# Fitting an antibody to a helical face of thioredoxin

How do you grip a surface that is both oily and charged? On this face of thioredoxin 1 from an unclassified Pseudomonas, helices present proline, valine and tyrosine right beside glutamates. An antibody must cover the nonpolar patches while leaving each carboxylate either water or a polar partner.

Here is the target: MQTAYQPETFDHDTLLHDSGLLLMEFGTNWCVHCQAARQYLLPVLAEYPQVRHLQIEDGPGRRLGRAYKVKLWPTMVFLRDGQEVARLVRPSHTGLIEEAFEQLAGQG

And here is our starting antibody Fv: VH: EVQLVESGGGLIQPGGSLRLSCVVSGFTISSSSMSWIRQAPGKGLEWVSVIRRSGSTSYADSVKGRFTISRDSSQNTLYLQMNSLRAEDTAVYYCARGRFSFDAWGQGTLVTVSS VL: DIQMTQSPSPLSASVGDRVTITCQASQDILVALNWYQQKPGKAPKLLIHDANHLHAGVPSRFSGSGSGTDFTFTISSLQPEDIATYYCQQGFGIPRTFGGGTKVEIK

Folding the sequences together gives this model.
Amino acid sequence: MQTAYQPETFDHDTLLHDSGLLLMEFGTNWCVHCQAARQYLLPVLAEYPQVRHLQIEDGPGRRLGRAYKVKLWPTMVFLRDGQEVARLVRPSHTGLIEEAFEQLAGQG
Amino acid sequence: EVQLVESGGGLIQPGGSLRLSCVVSGFTISSSSMSWIRQAPGKGLEWVSVIRRSGSTSYADSVKGRFTISRDSSQNTLYLQMNSLRAEDTAVYYCARGRFSFDAWGQGTLVTVSS
Amino acid sequence: DIQMTQSPSPLSASVGDRVTITCQASQDILVALNWYQQKPGKAPKLLIHDANHLHAGVPSRFSGSGSGTDFTFTISSLQPEDIATYYCQQGFGIPRTFGGGTKVEIK
Repeated sequence: MQTAYQPETFDHDTLLHDSGLLLMEFGTNWCVHCQAARQYLLPVLAEYPQVRHLQIEDGPGRRLGRAYKVKLWPTMVFLRDGQEVARLVRPSHTGLIEEAFEQLAGQG
Repeated sequence: EVQLVESGGGLIQPGGSLRLSCVVSGFTISSSSMSWIRQAPGKGLEWVSVIRRSGSTSYADSVKGRFTISRDSSQNTLYLQMNSLRAEDTAVYYCARGRFSFDAWGQGTLVTVSS
Repeated sequence: DIQMTQSPSPLSASVGDRVTITCQASQDILVALNWYQQKPGKAPKLLIHDANHLHAGVPSRFSGSGSGTDFTFTISSLQPEDIATYYCQQGFGIPRTFGGGTKVEIK
């Protein structure tokens, strides 16, 4: 599990052809809302080991943030085989996060 | 209105078997994770088992291998098959909606295991 | 297994009193802590989830706080209908575990 947001190392095209289950979390390391959302995310994420979790740094000039139209941090985008199936913006409790993981994984 | 109604409790001898049922209304059972939680007379609450939306299950160590949680979406019903019952399984058994927290509960059904 | 330790147990208070119950987890559970009310002969009711989120329909005199290992449940002004046993429960790990309960009585 990443402990900090990092610059993207791939583009949108690469992601569209990726396979599997992915949570792509956009934000910054200084974002207090991002830190708060992690408290609700981690208990749920721990029960979905099949889901990859990437923390992608967003800001001016960041192409993935623009491709997914990220406006607020954190934005959590849930992707199955490169296709967005759910998204959360500043989730505030585990129930919202659980619903998104269930849409993504369907098997728990 | 969400309702959960347990049944199937009773008096059974050690080593016996019982099947508990929980009929739910106000939601589709397969749209939520469902749990069994028990409470021995005069004691606190103990989580027993969960069945997730996906159908995957987890059990407390004290019941693993003896109890089986299942559901029937066509009947909107949750089940707990309890085999090889022991005196320490004596409790009120609640069905509950949820996995991380439990936001709806039935009124419980009493299982007494006594020779 | 994650052990949950509640105190005090039991607790006597007067109507109108501020009541505080604490719950300590044996390891860091972040904010995955829930509070339930159980009246004699009844099923538990969820009051608070995720440490400090009031469940729908729960009166505002109930509140929760904390993170990590130490959590607090408060009734700001105790009412006669609040006589019950209160349980904390961690939702971080399997098995889910409950505190031993705090029976709140009117003195």

Numbering runs sequentially along each chain. Every structure and every effect on binding here comes from a prediction model, with no laboratory measurement behind it. We compare each mutant with the reference, the best design so far.

At the outset, heavy-chain arginines face the target's glutamates, heavy-chain Phe100 lies on its Val44, and the light chain covers the stretch from Gln39 to Pro43 and the region around His93.

## 1. Heavy-chain 99 and 100, light-chain 53

We begin with heavy-chain Arg99 to Val and Phe100 to Leu, plus light-chain His53 to Tyr. This mutant is predicted to bind worse. Arg99 forms salt bridges with the target's Glu47, Glu98 and Glu102 and hydrogen-bonds to Tyr48, whereas valine only rests against Glu47. Leu100 trades the target's Glu47 for Pro43, and Tyr53 loses Tyr40 and a hydrogen bond to the Ser92 backbone. Any of these could be responsible.

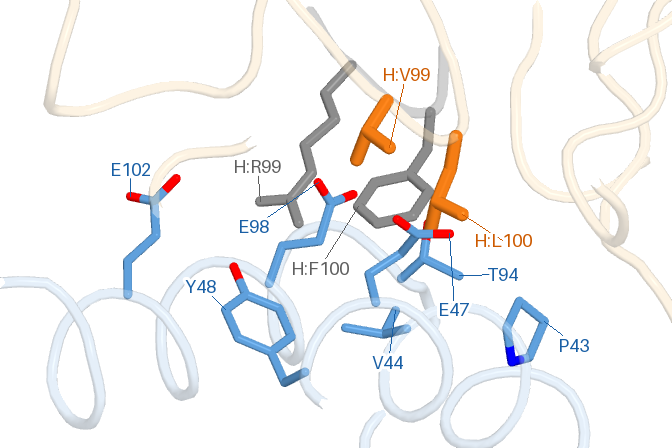
Heavy-chain Phe100 to Leu and Arg99 to Val near target Val44, Glu47 and Glu98, with old side chains gray, new ones orange and target residues blue. In every panel, a dashed line is a polar contact in that particular model; the text follows the consensus of the predictions, so the two can differ.

## 2. Heavy-chain 33 and 53, light-chain 32

Heavy-chain Ser33 to His and Arg53 to Leu, with light-chain Ala32 to Ile, come out far behind in the prediction. His33 gains a hydrogen bond to the target's Glu102, but Leu53 cannot keep arginine's salt bridge there. Ile32 still touches the target's Pro43, while light-chain Phe92 loses it, perhaps through crowding.

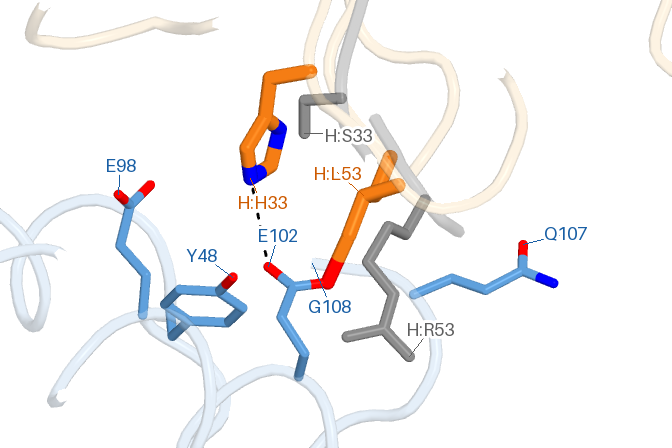
Heavy-chain Arg53 to Leu and Ser33 to His beside target Glu98 and Glu102.

## 3. Heavy-chain 53, light-chain 50

With heavy-chain Arg53 to Tyr and light-chain Asp50 to Ser, predicted affinity decreases sharply. No reliable complex emerges, so we can only consider what is removed: arginine's charge beside the target's Glu102, and an aspartate that hydrogen-bonds to the target's Thr94, backbone included. Serine may be too short to substitute.

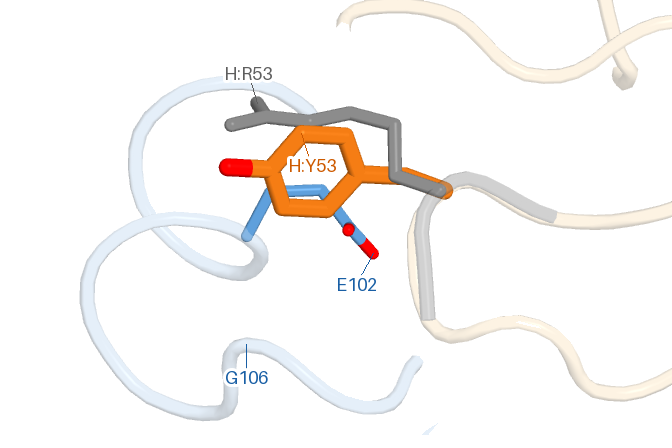
Heavy-chain Arg53 to Tyr, overlaid on the reference pose, near target Glu102 and Gly106.

## 4. Light-chain 30 and 92

Light-chain Leu30 to Asp and Phe92 to Tyr are together expected to hurt badly. The mutant's placement is uncertain. In the reference, Leu30 covers the target's Gln39, Leu42 and Pro43, and Phe92 also meets Pro43. Adding a carboxylate and a hydroxyl to this largely nonpolar patch plausibly costs hydration without offering much back.

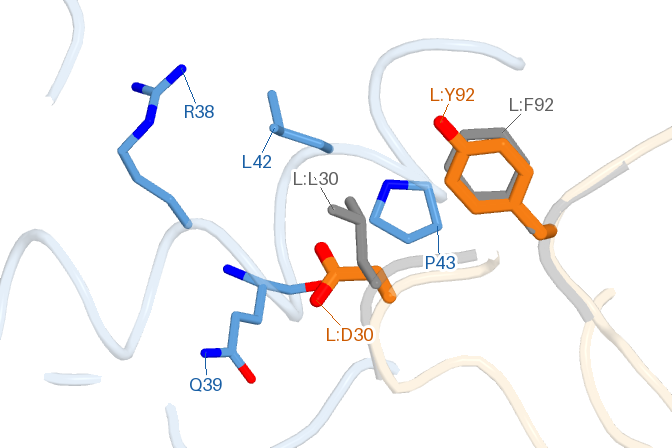
Light-chain Leu30 to Asp and Phe92 to Tyr by target Gln39, Leu42 and Pro43.

## 5. Heavy-chain 100, light-chain 94

Now take heavy-chain Phe100 to His with light-chain Ile94 to Val. The pair is predicted to bind far worse, and the model cannot settle on an arrangement. Ile94 only grazes the target's Glu47, while Phe100 lies across Val44, Glu47 and Glu98. That makes the smaller, more polar histidine ring the likelier culprit.

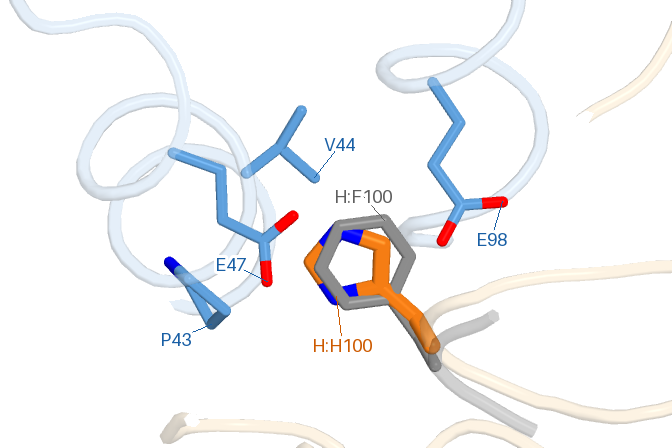
Heavy-chain Phe100 to His among target Pro43, Val44, Glu47 and Glu98.

## 6. Heavy-chain 100, light-chain 50

Heavy-chain Phe100 to Tyr and light-chain Asp50 to Tyr fall far behind in the prediction, again without a trustworthy structure. The first adds a hydroxyl that may find no room or partner. The second puts a bulky ring where aspartate fits against the target's Tyr40, His93 and Thr94.

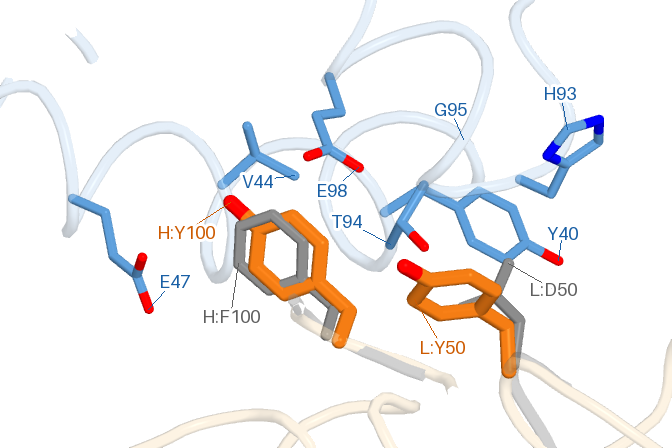
Heavy-chain Phe100 to Tyr and light-chain Asp50 to Tyr, overlaid on the reference pose, near target Tyr40, Val44, His93 and Thr94.

## 7. Heavy-chain 29 and 56, light-chain 91

Heavy-chain Ile29 to Val and Ser56 to Thr, with light-chain Gly91 to Ala, are predicted to bind better, and become the reference. Neither heavy-chain position touches the target consistently, and position 91 only brushes its Pro43, before and after. Elsewhere, heavy-chain Arg99 settles against the target's Glu98 as Arg53 eases away from Glu102. These contacts do not explain the gain.

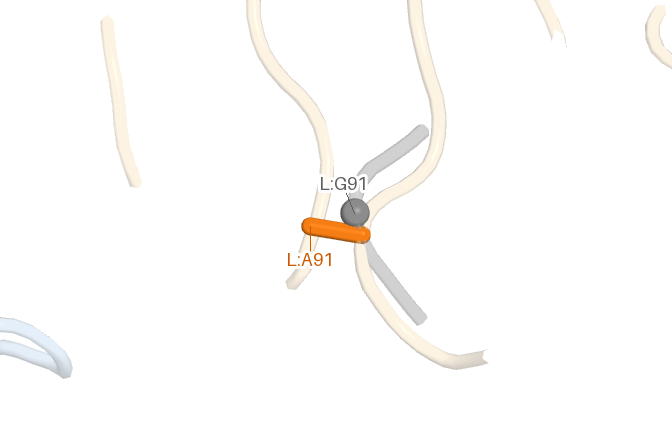
Light-chain Gly91 to Ala, with no target residue near enough to draw.

## 8. Heavy-chain 53 and 54

For heavy-chain Arg53 to Lys and Ser54 to Arg, predicted affinity increases, so we keep both. Lys53 remains positive and, like the arginine, only skims the target's Glu102. Position 54 exchanges a backbone hydrogen bond with Glu102 for contact with the target's Ala105 and Gly106. The longer side chain may help by covering more surface.

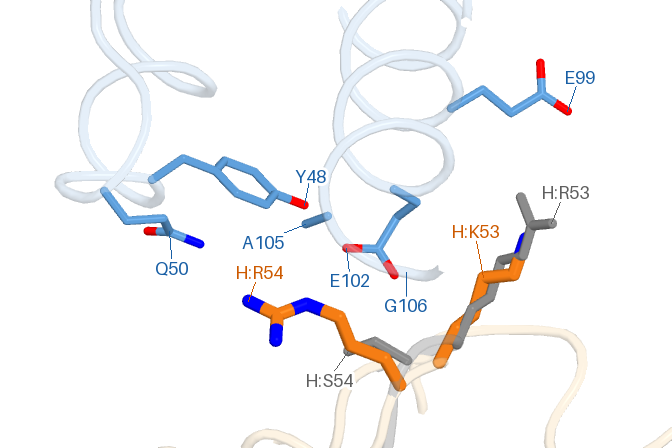
Heavy-chain Ser54 to Arg and Arg53 to Lys near target Glu102, Ala105 and Gly106.

## 9. Heavy-chain 52, light-chain 31

Heavy-chain Arg52 to Lys and light-chain Val31 to Ile are expected to hurt. Arg52 leans on the target's Tyr48, but lysine finds no lasting contact. Ile31 meets the target's Gln39 and Tyr40 just as valine does. Perhaps arginine's flat guanidinium group offers something that charge alone does not.

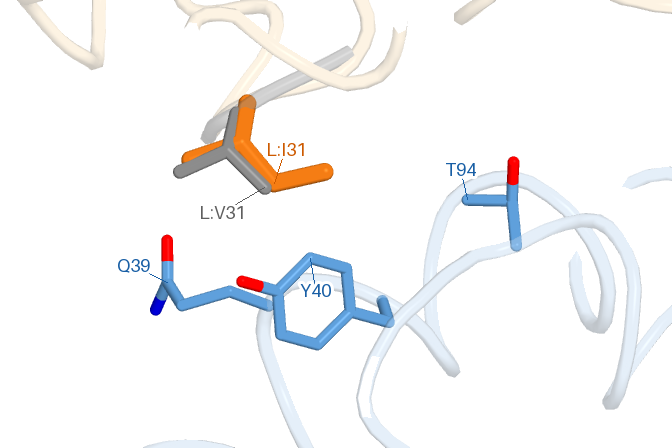
Light-chain Val31 to Ile beside target Gln39, Tyr40 and Thr94.

## 10. Heavy-chain 54 and 99

Heavy-chain Arg54 to Ile and Arg99 to Ala come out ahead in the prediction, giving us a new reference. Ile54 keeps the target's Ala105 and swaps Gly106 for Tyr48, a natural partner for a hydrocarbon side chain. Ala99 gives up all of arginine's salt bridges and scarcely reaches the target's Glu98.

But look at the heavy-chain neighbors: Arg52 now pairs with the target's Glu47, Lys53 rests on Glu102, and Phe100 adds Pro43. Light-chain Ile94 meanwhile loosens from Glu47. Removing a bulky arginine may let the loops seat differently. Evidently its salt bridges are dispensable here, so their loss need not explain mutant 1.

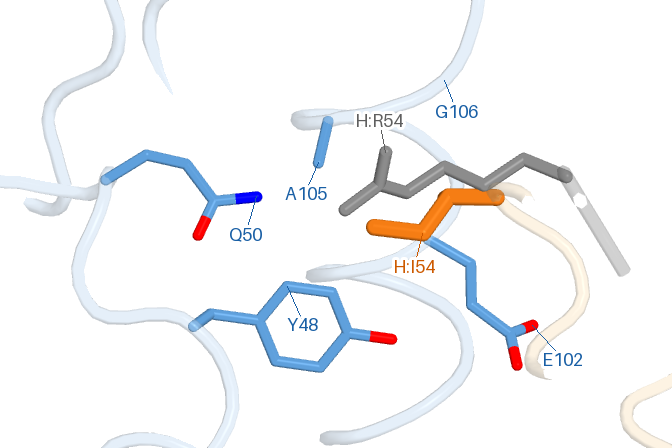
Heavy-chain Arg54 to Ile near target Tyr48, Ala105 and Gly106.

## 11. Heavy-chain 54 and 100

Combine heavy-chain Ile54 to Glu with Phe100 to Leu, and predicted affinity decreases steeply. Glu54 still touches the target's Tyr48 and Ala105, but brings negative charge toward an acidic surface. Leu100 loses the target's Glu98. Both are plausible costs, although light-chain Phe92 picks up the target's Leu42.

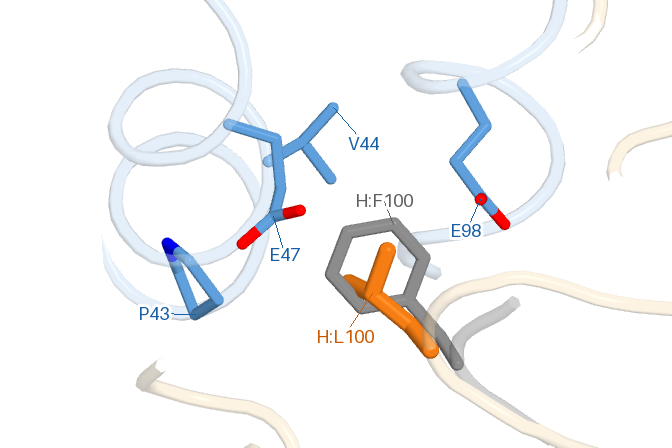
Heavy-chain Phe100 to Leu among target Pro43, Val44, Glu47 and Glu98.

## 12. Heavy-chain 100, light-chain 30 and 31

Heavy-chain Phe100 to Leu, now with light-chain Leu30 to Ser and Val31 to Ile, is predicted to bind much worse. This time Leu100 loses the target's Pro43 and Val44. Ser30 gives up packing on Gln39 and Leu42 for a hydrogen bond to the Gln39 backbone, while Ile31 keeps valine's partners. Even a new salt bridge from heavy-chain Lys53 to the target's Glu102 apparently cannot offset the lost nonpolar contact.

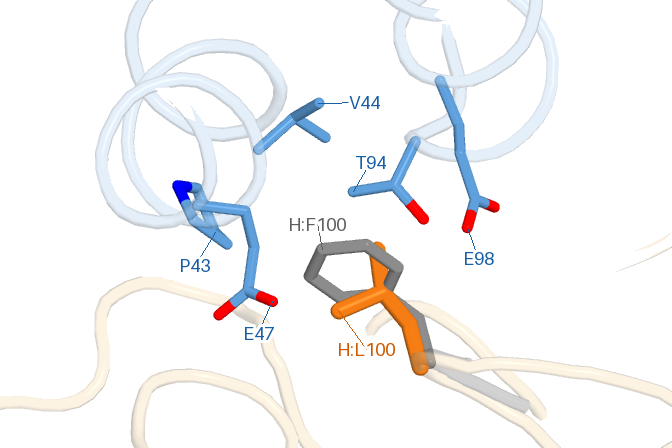
Heavy-chain Phe100 to Leu near target Val44, Glu47, Thr94 and Glu98.

## 13. Heavy-chain 100, light-chain 53

Heavy-chain Phe100 to Gln and light-chain His53 to Tyr are expected to hurt greatly. Flexible, polar glutamine makes only glancing contact with the target's Pro43, Val44, Glu47 and Glu98, all of which the ring covers. Tyr53 keeps the target's His93 but again loses Tyr40 and the bond to Ser92. Both chains seem to loosen their hold.

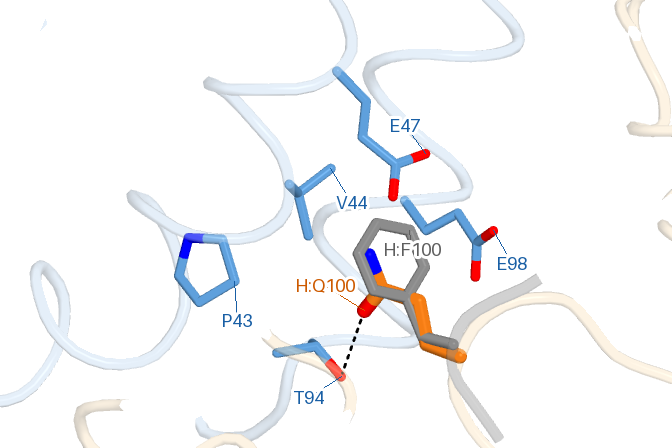
Heavy-chain Phe100 to Gln facing target Pro43, Val44, Glu47 and Glu98.

## 14. Heavy-chain 54, light-chain 92

Heavy-chain Ile54 to Leu and light-chain Phe92 to Leu come out behind in the prediction. Leu54 shifts from the target's Tyr48 toward Gly106, keeping Ala105, and Leu92 still meets Pro43 with a smaller side chain. Heavy-chain Lys53 gains a salt bridge to the target's Glu102. Since both replacements stay hydrophobic, shape is the likely issue.

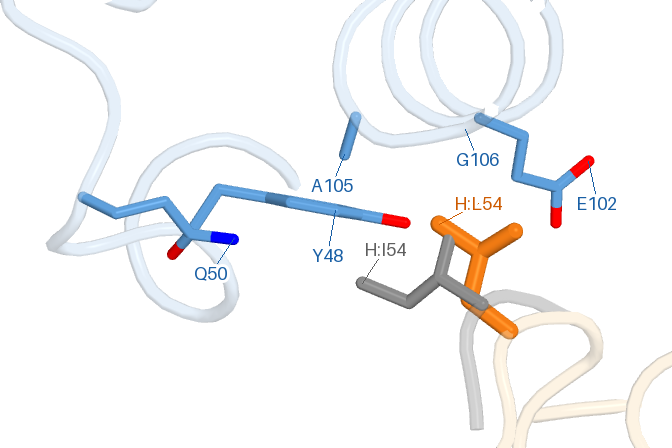
Heavy-chain Ile54 to Leu near target Tyr48, Ala105 and Gly106.

## 15. Light-chain 30, 53 and 94

With light-chain Leu30 to Arg, His53 to Asn and Ile94 to Pro, the antibody is predicted to bind far worse. Arg30 loses the target's Leu42, Asn53 hardly reaches Tyr40, Ser92 or His93, and position 94 stays marginal. Heavy-chain Lys53 and Ile54 gain backbone hydrogen bonds to the target's Glu102, but Ile54 slides from Tyr48 toward Gly106. Poorer packing may outweigh those bonds.

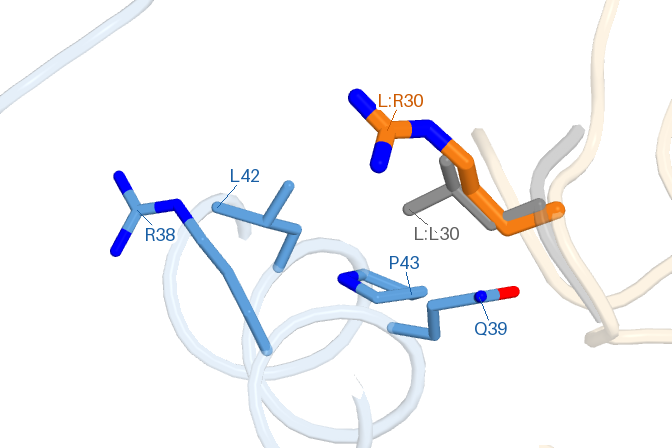
Light-chain Leu30 to Arg beside target Arg38, Gln39 and Leu42.

## 16. Heavy-chain 53 and 100, light-chain 96

Heavy-chain Lys53 to Gln and Phe100 to Asp, with light-chain Arg96 to Tyr, bring a large decrease in predicted affinity. There is no dependable structure to inspect, but repulsion is a reasonable guess. We remove positive charges facing the target's Glu102 and Glu47, including Arg96's salt bridge, and introduce a carboxylate between Glu47 and Glu98.

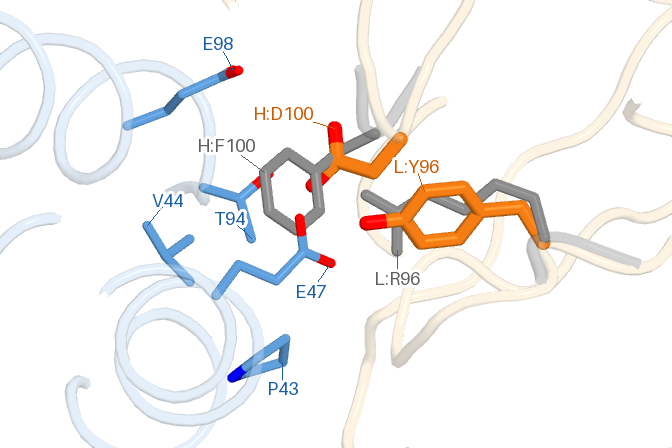
Heavy-chain Phe100 to Asp and light-chain Arg96 to Tyr, overlaid on the reference pose, near target Val44, Glu47 and Glu98.

## 17. Heavy-chain 54, light-chain 91 and 93

Heavy-chain Ile54 to Asp, with light-chain Ala91 to Gly and Gly93 to Arg, is expected to hurt. Short, charged aspartate only skirts the target's Tyr48 and Ala105, which may account for the loss. Neither light-chain replacement visibly changes a contact, though effects on loop shape remain possible.

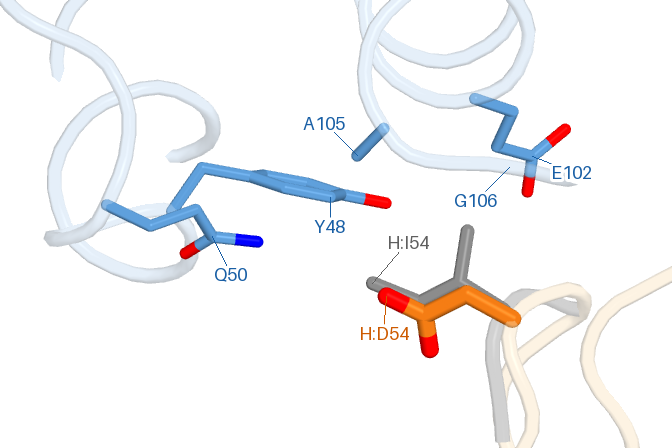
Heavy-chain Ile54 to Asp near target Tyr48, Gln50, Ala105 and Gly106.

## What this surface asks for

Our best design is mutant 10, predicted to bind far better than the start, with a confidently modelled interface. It carries heavy-chain Val29, Lys53, Ile54, Thr56 and Ala99, and light-chain Ala91.

Its sequence is: VH: EVQLVESGGGLIQPGGSLRLSCVVSGFTVSSSSMSWIRQAPGKGLEWVSVIRKIGTTSYADSVKGRFTISRDSSQNTLYLQMNSLRAEDTAVYYCARGAFSFDAWGQGTLVTVSS VL: DIQMTQSPSPLSASVGDRVTITCQASQDILVALNWYQQKPGKAPKLLIHDANHLHAGVPSRFSGSGSGTDFTFTISSLQPEDIATYYCQQAFGIPRTFGGGTKVEIK

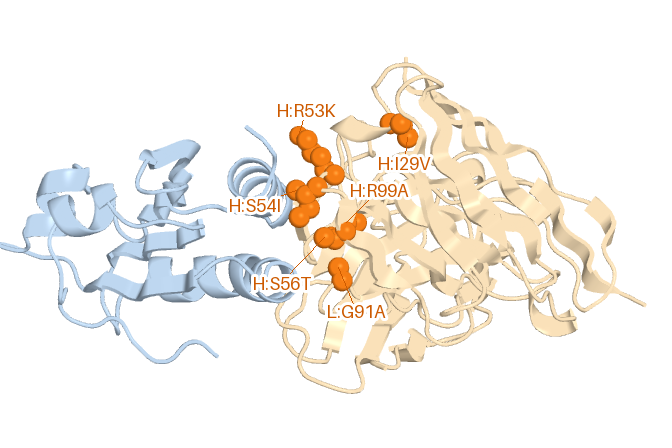
The final complex, with the target pale blue, the antibody pale orange and side chains that differ from the start as orange spheres.

Because replacements always come in groups, each preference is an inference. In the heavy chain, the predictions favor Phe100 over the target's Pro43 and Val44, since every mutant that replaces it falls behind. They also favor isoleucine at 54 against Tyr48 and Ala105, and accept a small alanine at 99. Positive charge appears best placed at heavy-chain Arg52 and light-chain Arg96, both paired with the target's Glu47, and at heavy-chain Lys53 beside Glu102.

In the light chain, they favor nonpolar Leu30, Val31 and Phe92 along the target's Gln39 to Pro43, with Asp50 and His53 hydrogen-bonding to its Thr94 and Ser92. They disfavor new carboxylates near the target's glutamates, polar side chains on its nonpolar patches, and trading close packing for an extra hydrogen bond or salt bridge.